Scientist: The target is the CRISPR-associated protein Cas2 from Hyphomicrobiales, or possibly one domain of it: MAIYIVTYDLNTPGKDYKDLLAAIRKYTYCHALKSAFFVDSAQTAQQIRDTLMKLIDGNDSLYVMRLTGEWGSNRQMPCSAWLNDGRKF

The starting binder is a nanobody, numbered sequentially rather than by an antibody scheme: QVQLQESGGGLVQPGGSLRLSCAASGDVSSIETMGWYRQSPGKQRELVATIDDADYRYHVYSVKGRFTISRENAKNAWYLQMNSLKPEDTGVYYCHALDEDRLDSWGQGTQVTVSS

Structure prediction before any mutation:
Amino acid sequence: MAIYIVTYDLNTPGKDYKDLLAAIRKYTYCHALKSAFFVDSAQTAQQIRDTLMKLIDGNDSLYVMRLTGEWGSNRQMPCSAWLNDGRKF
Amino acid sequence: QVQLQESGGGLVQPGGSLRLSCAASGDVSSIETMGWYRQSPGKQRELVATIDDADYRYHVYSVKGRFTISRENAKNAWYLQMNSLKPEDTGVYYCHALDEDRLDSWGQGTQVTVSS
Repeated sequence: MAIYIVTYDLNTPGKDYKDLLAAIRKYTYCHALKSAFFVDSAQTAQQIRDTLMKLIDGNDSLYVMRLTGEWGSNRQMPCSAWLNDGRKF
Repeated sequence: QVQLQESGGGLVQPGGSLRLSCAASGDVSSIETMGWYRQSPGKQRELVATIDDADYRYHVYSVKGRFTISRENAKNAWYLQMNSLKPEDTGVYYCHALDEDRLDSWGQGTQVTVSS
């Protein structure tokens, strides 16, 4: 199991990206920022990227990055507690 | 904008139960995630539980198995069922809403006191 941040820049006018968000929500997730989710998964970053990239357009950008240690946040939000809840980095 | 009002707090003996309610008004359809937080004297406000618009529920370890977050869409209401209460659960409990843009709203708080 590993923790990833999934972040994106979605640029197609008029598209609502519901399928992308639903696909992210099939993982164990926490919605951290407008365009960022934490994900806890046994898949690799590349496997997660391959799944999600099918749901975006050529003008969109997507990063899936593994968290391997230290993190910090400036607000007491649900994802700070979610990250501290027995997860393996 | 969303307005939140908590209720259901009170004094209870250790091992007892309480049910907190959070009523939402205003732009309720914009809410993505509702949460309960608590604050004990001299401590920071801490997350207790969340539920999102896909019914994904999360409870922090210290309350897992004892507390249950739920919602009633017809009433625009969210609940925290608190069972097996301990003195360490004492504090002010706040309802919290996040919209899709991560803009938040807080309720006024309701006092929960667990003591003999």

Where do they meet?

Colleague: The site spans target R25, the Y29–K34 stretch of strand and loop, and a largely helical region from R75 to R87. The nanobody uses all three CDR loops and some framework. Every structure here is computed, and each gain or loss in binding is a prediction, not a measurement.

Scientist: The first candidate makes the binder changes Y58D in CDR2 and R102L in CDR3. How does it fare?

Colleague: The calculation strongly disfavors it. Binder Y58 lies against target A81, W82 and D85, while R102 hydrogen-bonds to target H31 and rests on L33 and K34. No reliable pose emerges, but aspartate could repel D85, and leucine's side chain cannot hydrogen-bond.

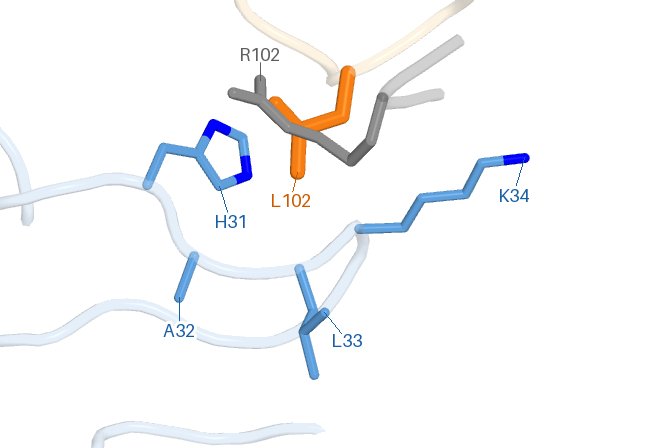
R102L beside target H31, L33 and K34, with the old side chain gray, the new orange and target residues blue. Dashes in these pictures mark polar contacts in a single prediction; the text goes by what most predictions agree on, which may be fewer bonds.

Scientist: What about D101F with R102K, both in CDR3?

Colleague: That is disfavored, and its placement is uncertain. Phenylalanine removes the acid beside target K34. Lysine keeps the positive charge but may not reproduce arginine's hydrogen bonds to target H31.

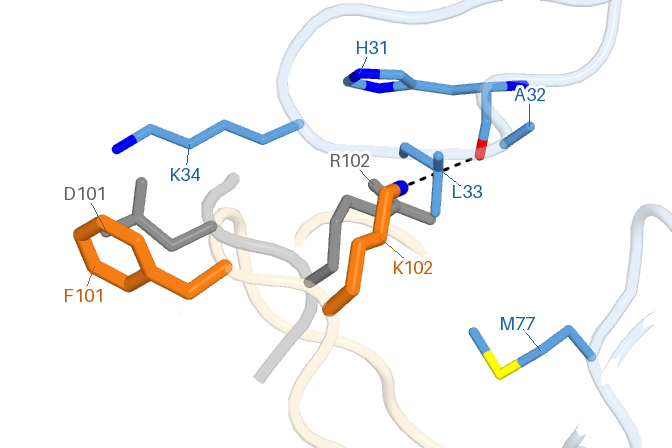
D101F and R102K near target H31, L33, K34 and M77.

Scientist: And E32L in CDR1 with T50L in CDR2?

Colleague: The pair is heavily disfavored. Binder E32 forms a salt bridge with target R25 and a hydrogen bond to H31, which leucine cannot replace. T50 sits against target P78, where leucine may be too bulky, though the model finds no dependable arrangement.

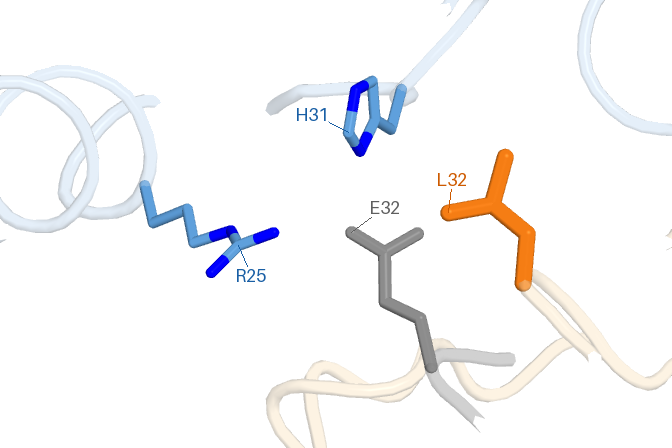
E32L with target R25 and H31.

Scientist: Suppose E32L comes with Y58F?

Colleague: The calculation disfavors that too, without settling on a pose. Besides losing the acid facing target R25, the binder gives up the tyrosine hydroxyl that can hydrogen-bond near target D85. Either loss could matter.

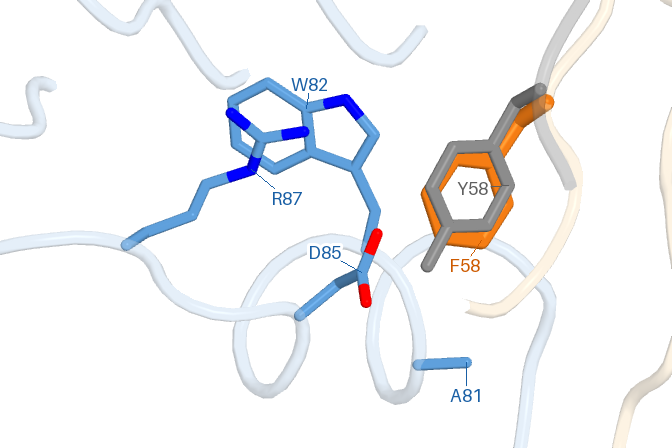
Y58F among target A81, W82, D85 and R87.

Scientist: How do D101Y and R102A do?

Colleague: They are disfavored, with no trustworthy structure. Alanine is probably too short to span target H31, L33 and K34 as arginine does, and tyrosine removes a negative charge beside K34.

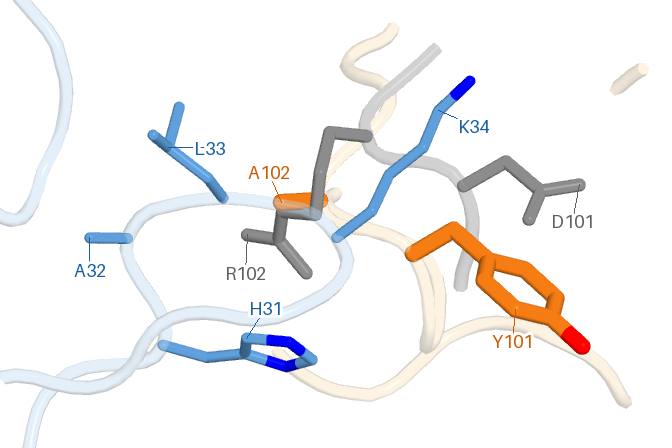
D101Y and R102A by target H31, L33 and K34.

Scientist: What happens with T50R and D101N?

Colleague: This candidate is also disfavored. A long, charged arginine may fit poorly where threonine meets target P78, and asparagine neutralizes the acid near target K34. The pose is too uncertain to check either idea.

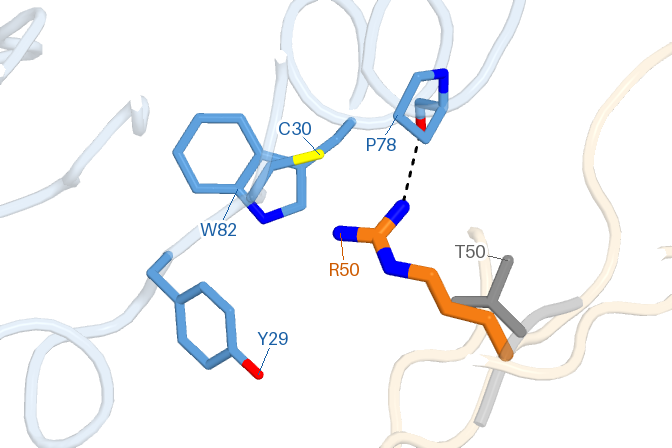
T50R near target Y29, C30, P78 and W82.

Scientist: And A54V with Y56I, both in CDR2?

Colleague: The calculation is indifferent, so the start remains the working design. Position 54 only grazes the target with either side chain. Position 56 trades contact with target Y29 for R25, while binder Y58 shifts from target D85 toward R87. The ring at 56 seems dispensable.

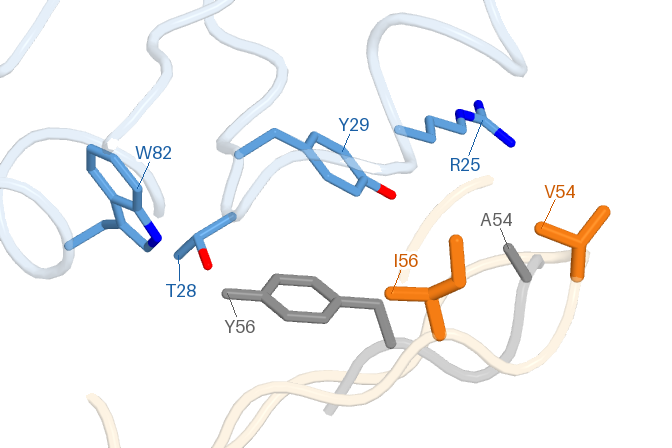
A54V and Y56I beside target R25, Y29 and W82.

Scientist: What about Y56T with L98I in CDR3?

Colleague: This is favored, and both changes enter the working design. Threonine keeps tyrosine's contact with target Y29 and adds a hydrogen bond to it. Isoleucine covers target M77 and P78, as leucine does, while binder D101 leaves target K34. The new bond is a plausible cause, but neither change is isolated.

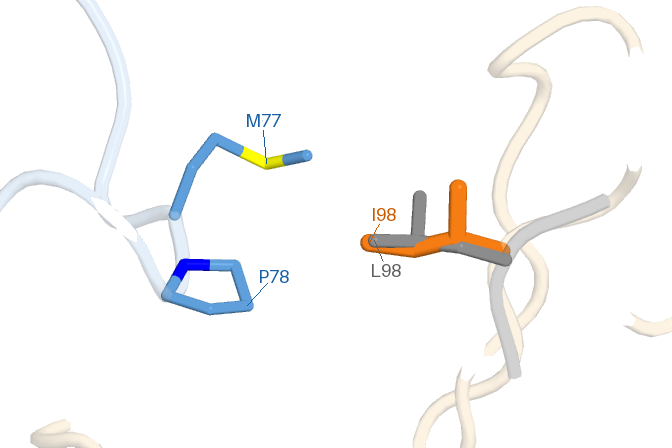
L98I against target M77 and P78.

Scientist: From there, what do D52I in CDR2 and I98M do?

Colleague: The calculation strongly favors them, and both are carried forward. Aspartate 52 hydrogen-bonds to target Y29, whereas isoleucine nestles against C30, P78 and W82, a nonpolar patch suited to a hydrocarbon side chain. Methionine 98 keeps P78 but lets go of M77.

The pose also shifts. Binder D53 picks up a hydrogen bond to Y29, T33 reaches P78, and the L47 backbone bonds to target Q76, while T56 stops resting on Y29. Covering the patch probably helps, though methionine may share the credit.

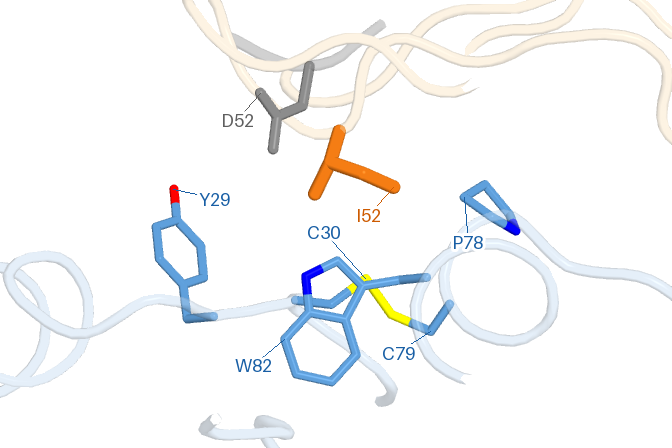
D52I near target Y29, C30, P78 and W82, with the old binder overlaid on the new pose.

Scientist: On that working design, how about D101E and R102L?

Colleague: They are strongly disfavored. Binder D101 is back against target K34 in the working design, but glutamate only brushes it. Leucine still touches target H31 and L33, yet lacks arginine's hydrogen bond to the H31 backbone. Binder D53 also loses its bond to target Y29, so lost polar contacts may explain the drop.

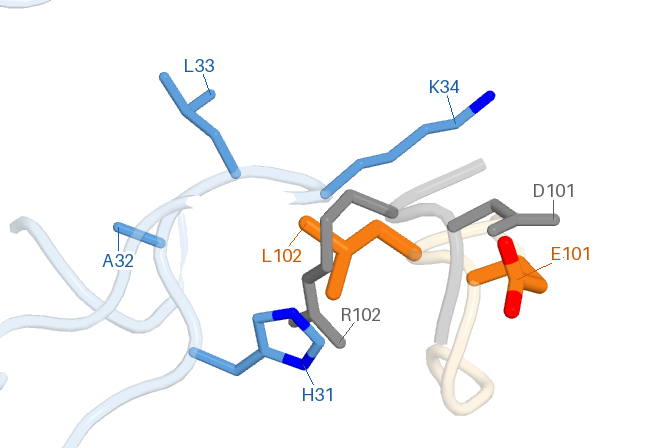
D101E and R102L alongside target H31, L33 and K34.

Scientist: And R102L paired with T50L?

Colleague: That is heavily disfavored, and the binder has no clear placement. It may combine crowding at target P78 with loss of the backbone bond at target H31.

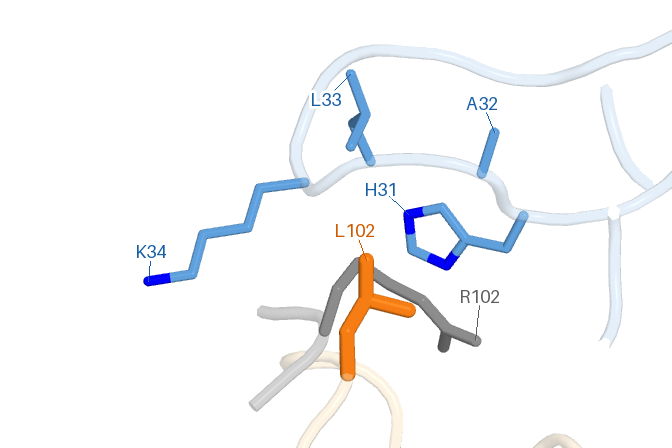
R102L next to target H31, A32, L33 and K34.

Scientist: What of E100Q and R102W in CDR3?

Colleague: The calculation disfavors them by a wide margin. Position 100 stays peripheral. Tryptophan spreads across target H31 through K34 but makes no hydrogen bond to the H31 backbone. The pose moves, breaking the bonds from binder Y37 and L47 to target Q76, and from D53 to Y29. Broader packing apparently does not compensate.

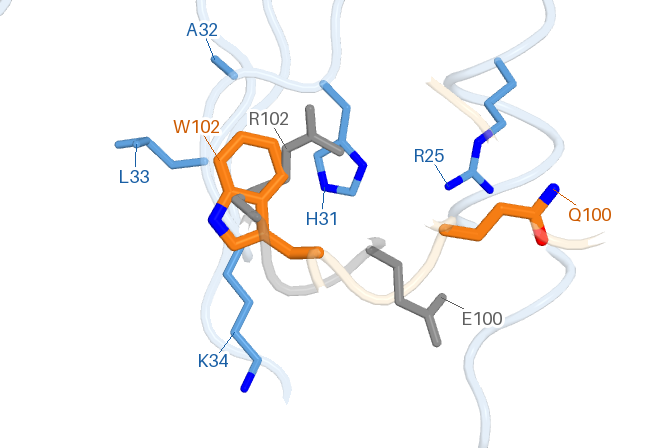
E100Q and R102W near target R25 and H31 through K34.

Scientist: How does T50I with D53M, in CDR2, compare?

Colleague: It is strongly disfavored. Isoleucine touches target P78, as threonine does. Aspartate 53 both lies against target Y29 and hydrogen-bonds to it, while methionine hardly reaches it. That is the most visible loss, though T50I may contribute.

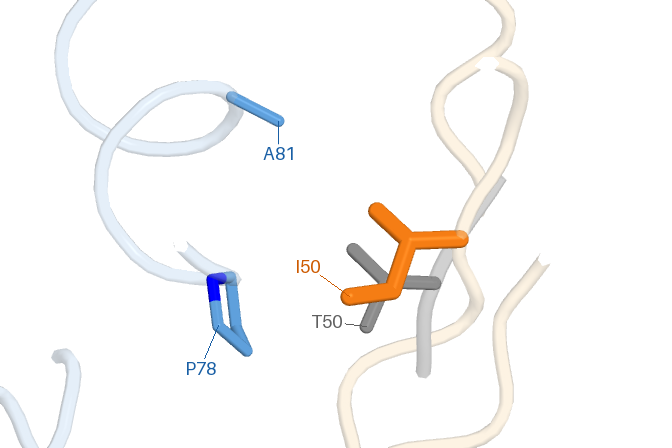
T50I beside target P78 and A81.

Scientist: And T50V with I52M?

Colleague: Disfavored, although both keep their partners: target P78 for valine, and C30, P78 and W82 for methionine. Elsewhere, binder R102 replaces D101 against target K34. The contacts offer no clear explanation.

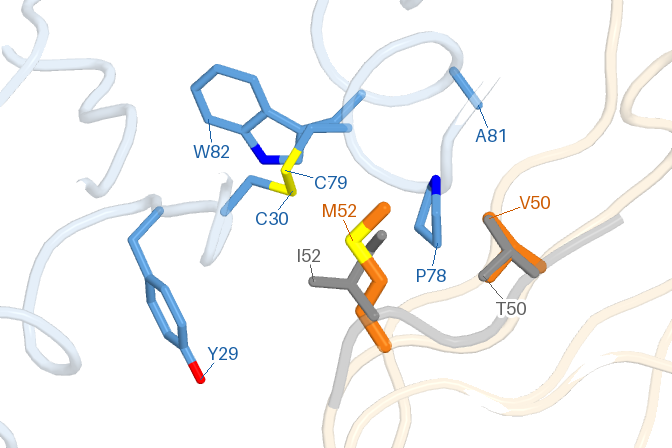
T50V and I52M among target C30, P78, A81 and W82.

Scientist: What about R102L with D104Y, in CDR3?

Colleague: The calculation strongly disfavors it and gives no firm pose. Binder D104 forms a salt bridge with target R75, which tyrosine cannot do, and leucine again forfeits the hydrogen bond to target H31.

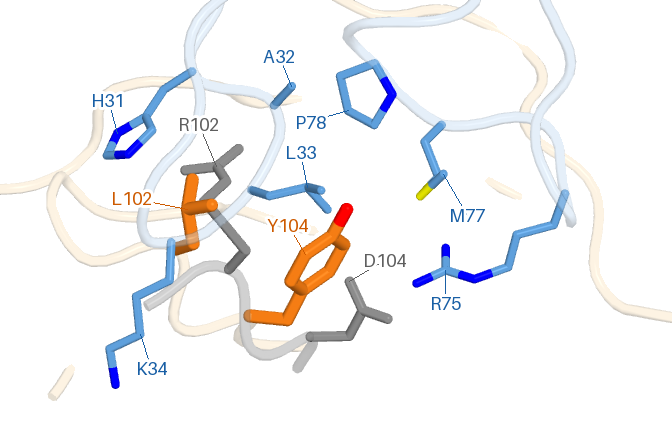
R102L and D104Y near target H31, L33, K34 and R75.

Scientist: And E32I with R102P?

Colleague: They are heavily disfavored, with the binder's position unresolved. Both original residues hydrogen-bond to target H31, and E32 also pairs with target R25. Neither new side chain can do this, and proline may distort CDR3.

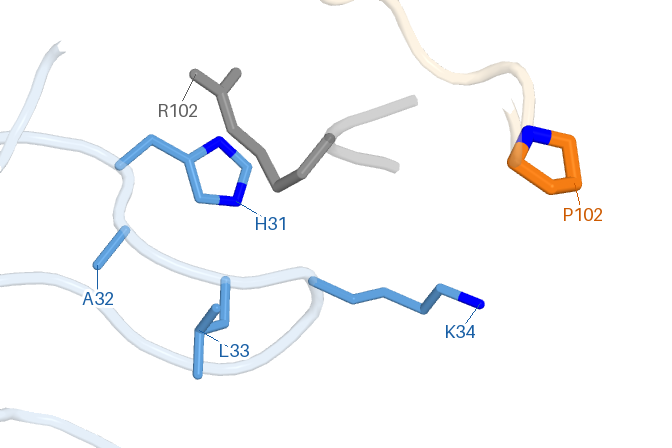
R102P by target H31, L33 and K34, with the variant overlaid on the earlier design's pose.

Scientist: What do I52D and Y58F give?

Colleague: A strongly disfavored candidate. The restored aspartate leaves target C30, P78 and W82 for a salt bridge with R25 and a hydrogen bond to Y29, while binder E32 loses its own bridge to R25. Phenylalanine keeps contact with W82 but drops tyrosine's hydrogen bond to target R87. This fits a preference for nonpolar 52, though Y58F could also hurt.

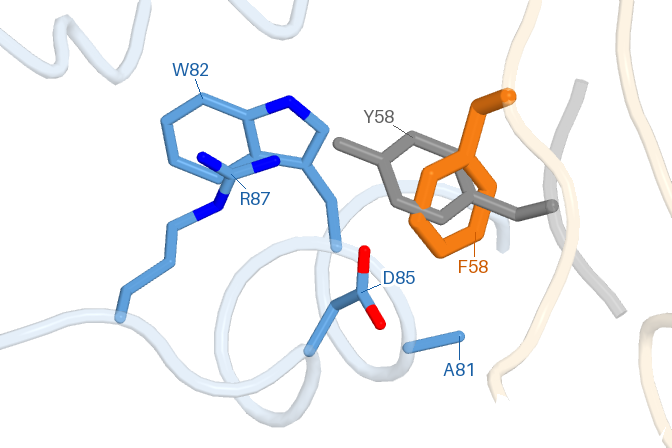
Y58F against target A81, W82, D85 and R87.

Scientist: Which design comes out best overall?

Colleague: The one carrying D52I, Y56T and L98M relative to the start. The calculation strongly favors it over the starting nanobody, and its interface is confidently predicted: QVQLQESGGGLVQPGGSLRLSCAASGDVSSIETMGWYRQSPGKQRELVATIIDADTRYHVYSVKGRFTISRENAKNAWYLQMNSLKPEDTGVYYCHAMDEDRLDSWGQGTQVTVSS

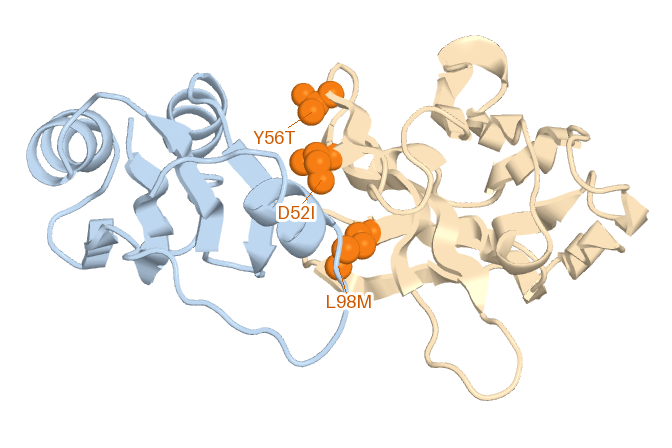
The final complex, with the target pale blue, the binder pale orange and side chains differing from the start as orange spheres.

Scientist: So what does this target want from a binder?

Colleague: The predictions favor a nonpolar center ringed by polar contacts. Binder I52 covers target C30, P78 and W82, with T33, T50, H96 and M98 also gathered around P78.

Around that center, they favor acids at binder 32 and 104 for target R25 and R75, and aspartate at 53 for Y29. Arginine at 102 reaches the H31 backbone, and tyrosine at 58 offers a ring for W82 and a hydroxyl for R87. Framework Y37 and L47 hydrogen-bond to Q76, while 54 and 56 appear more tolerant.

The things to avoid are replacing R102, making those acids nonpolar, enlarging T50 or even swapping it for valine, and returning a charge to 52. Since all changes come in pairs, each single-position preference remains an inference.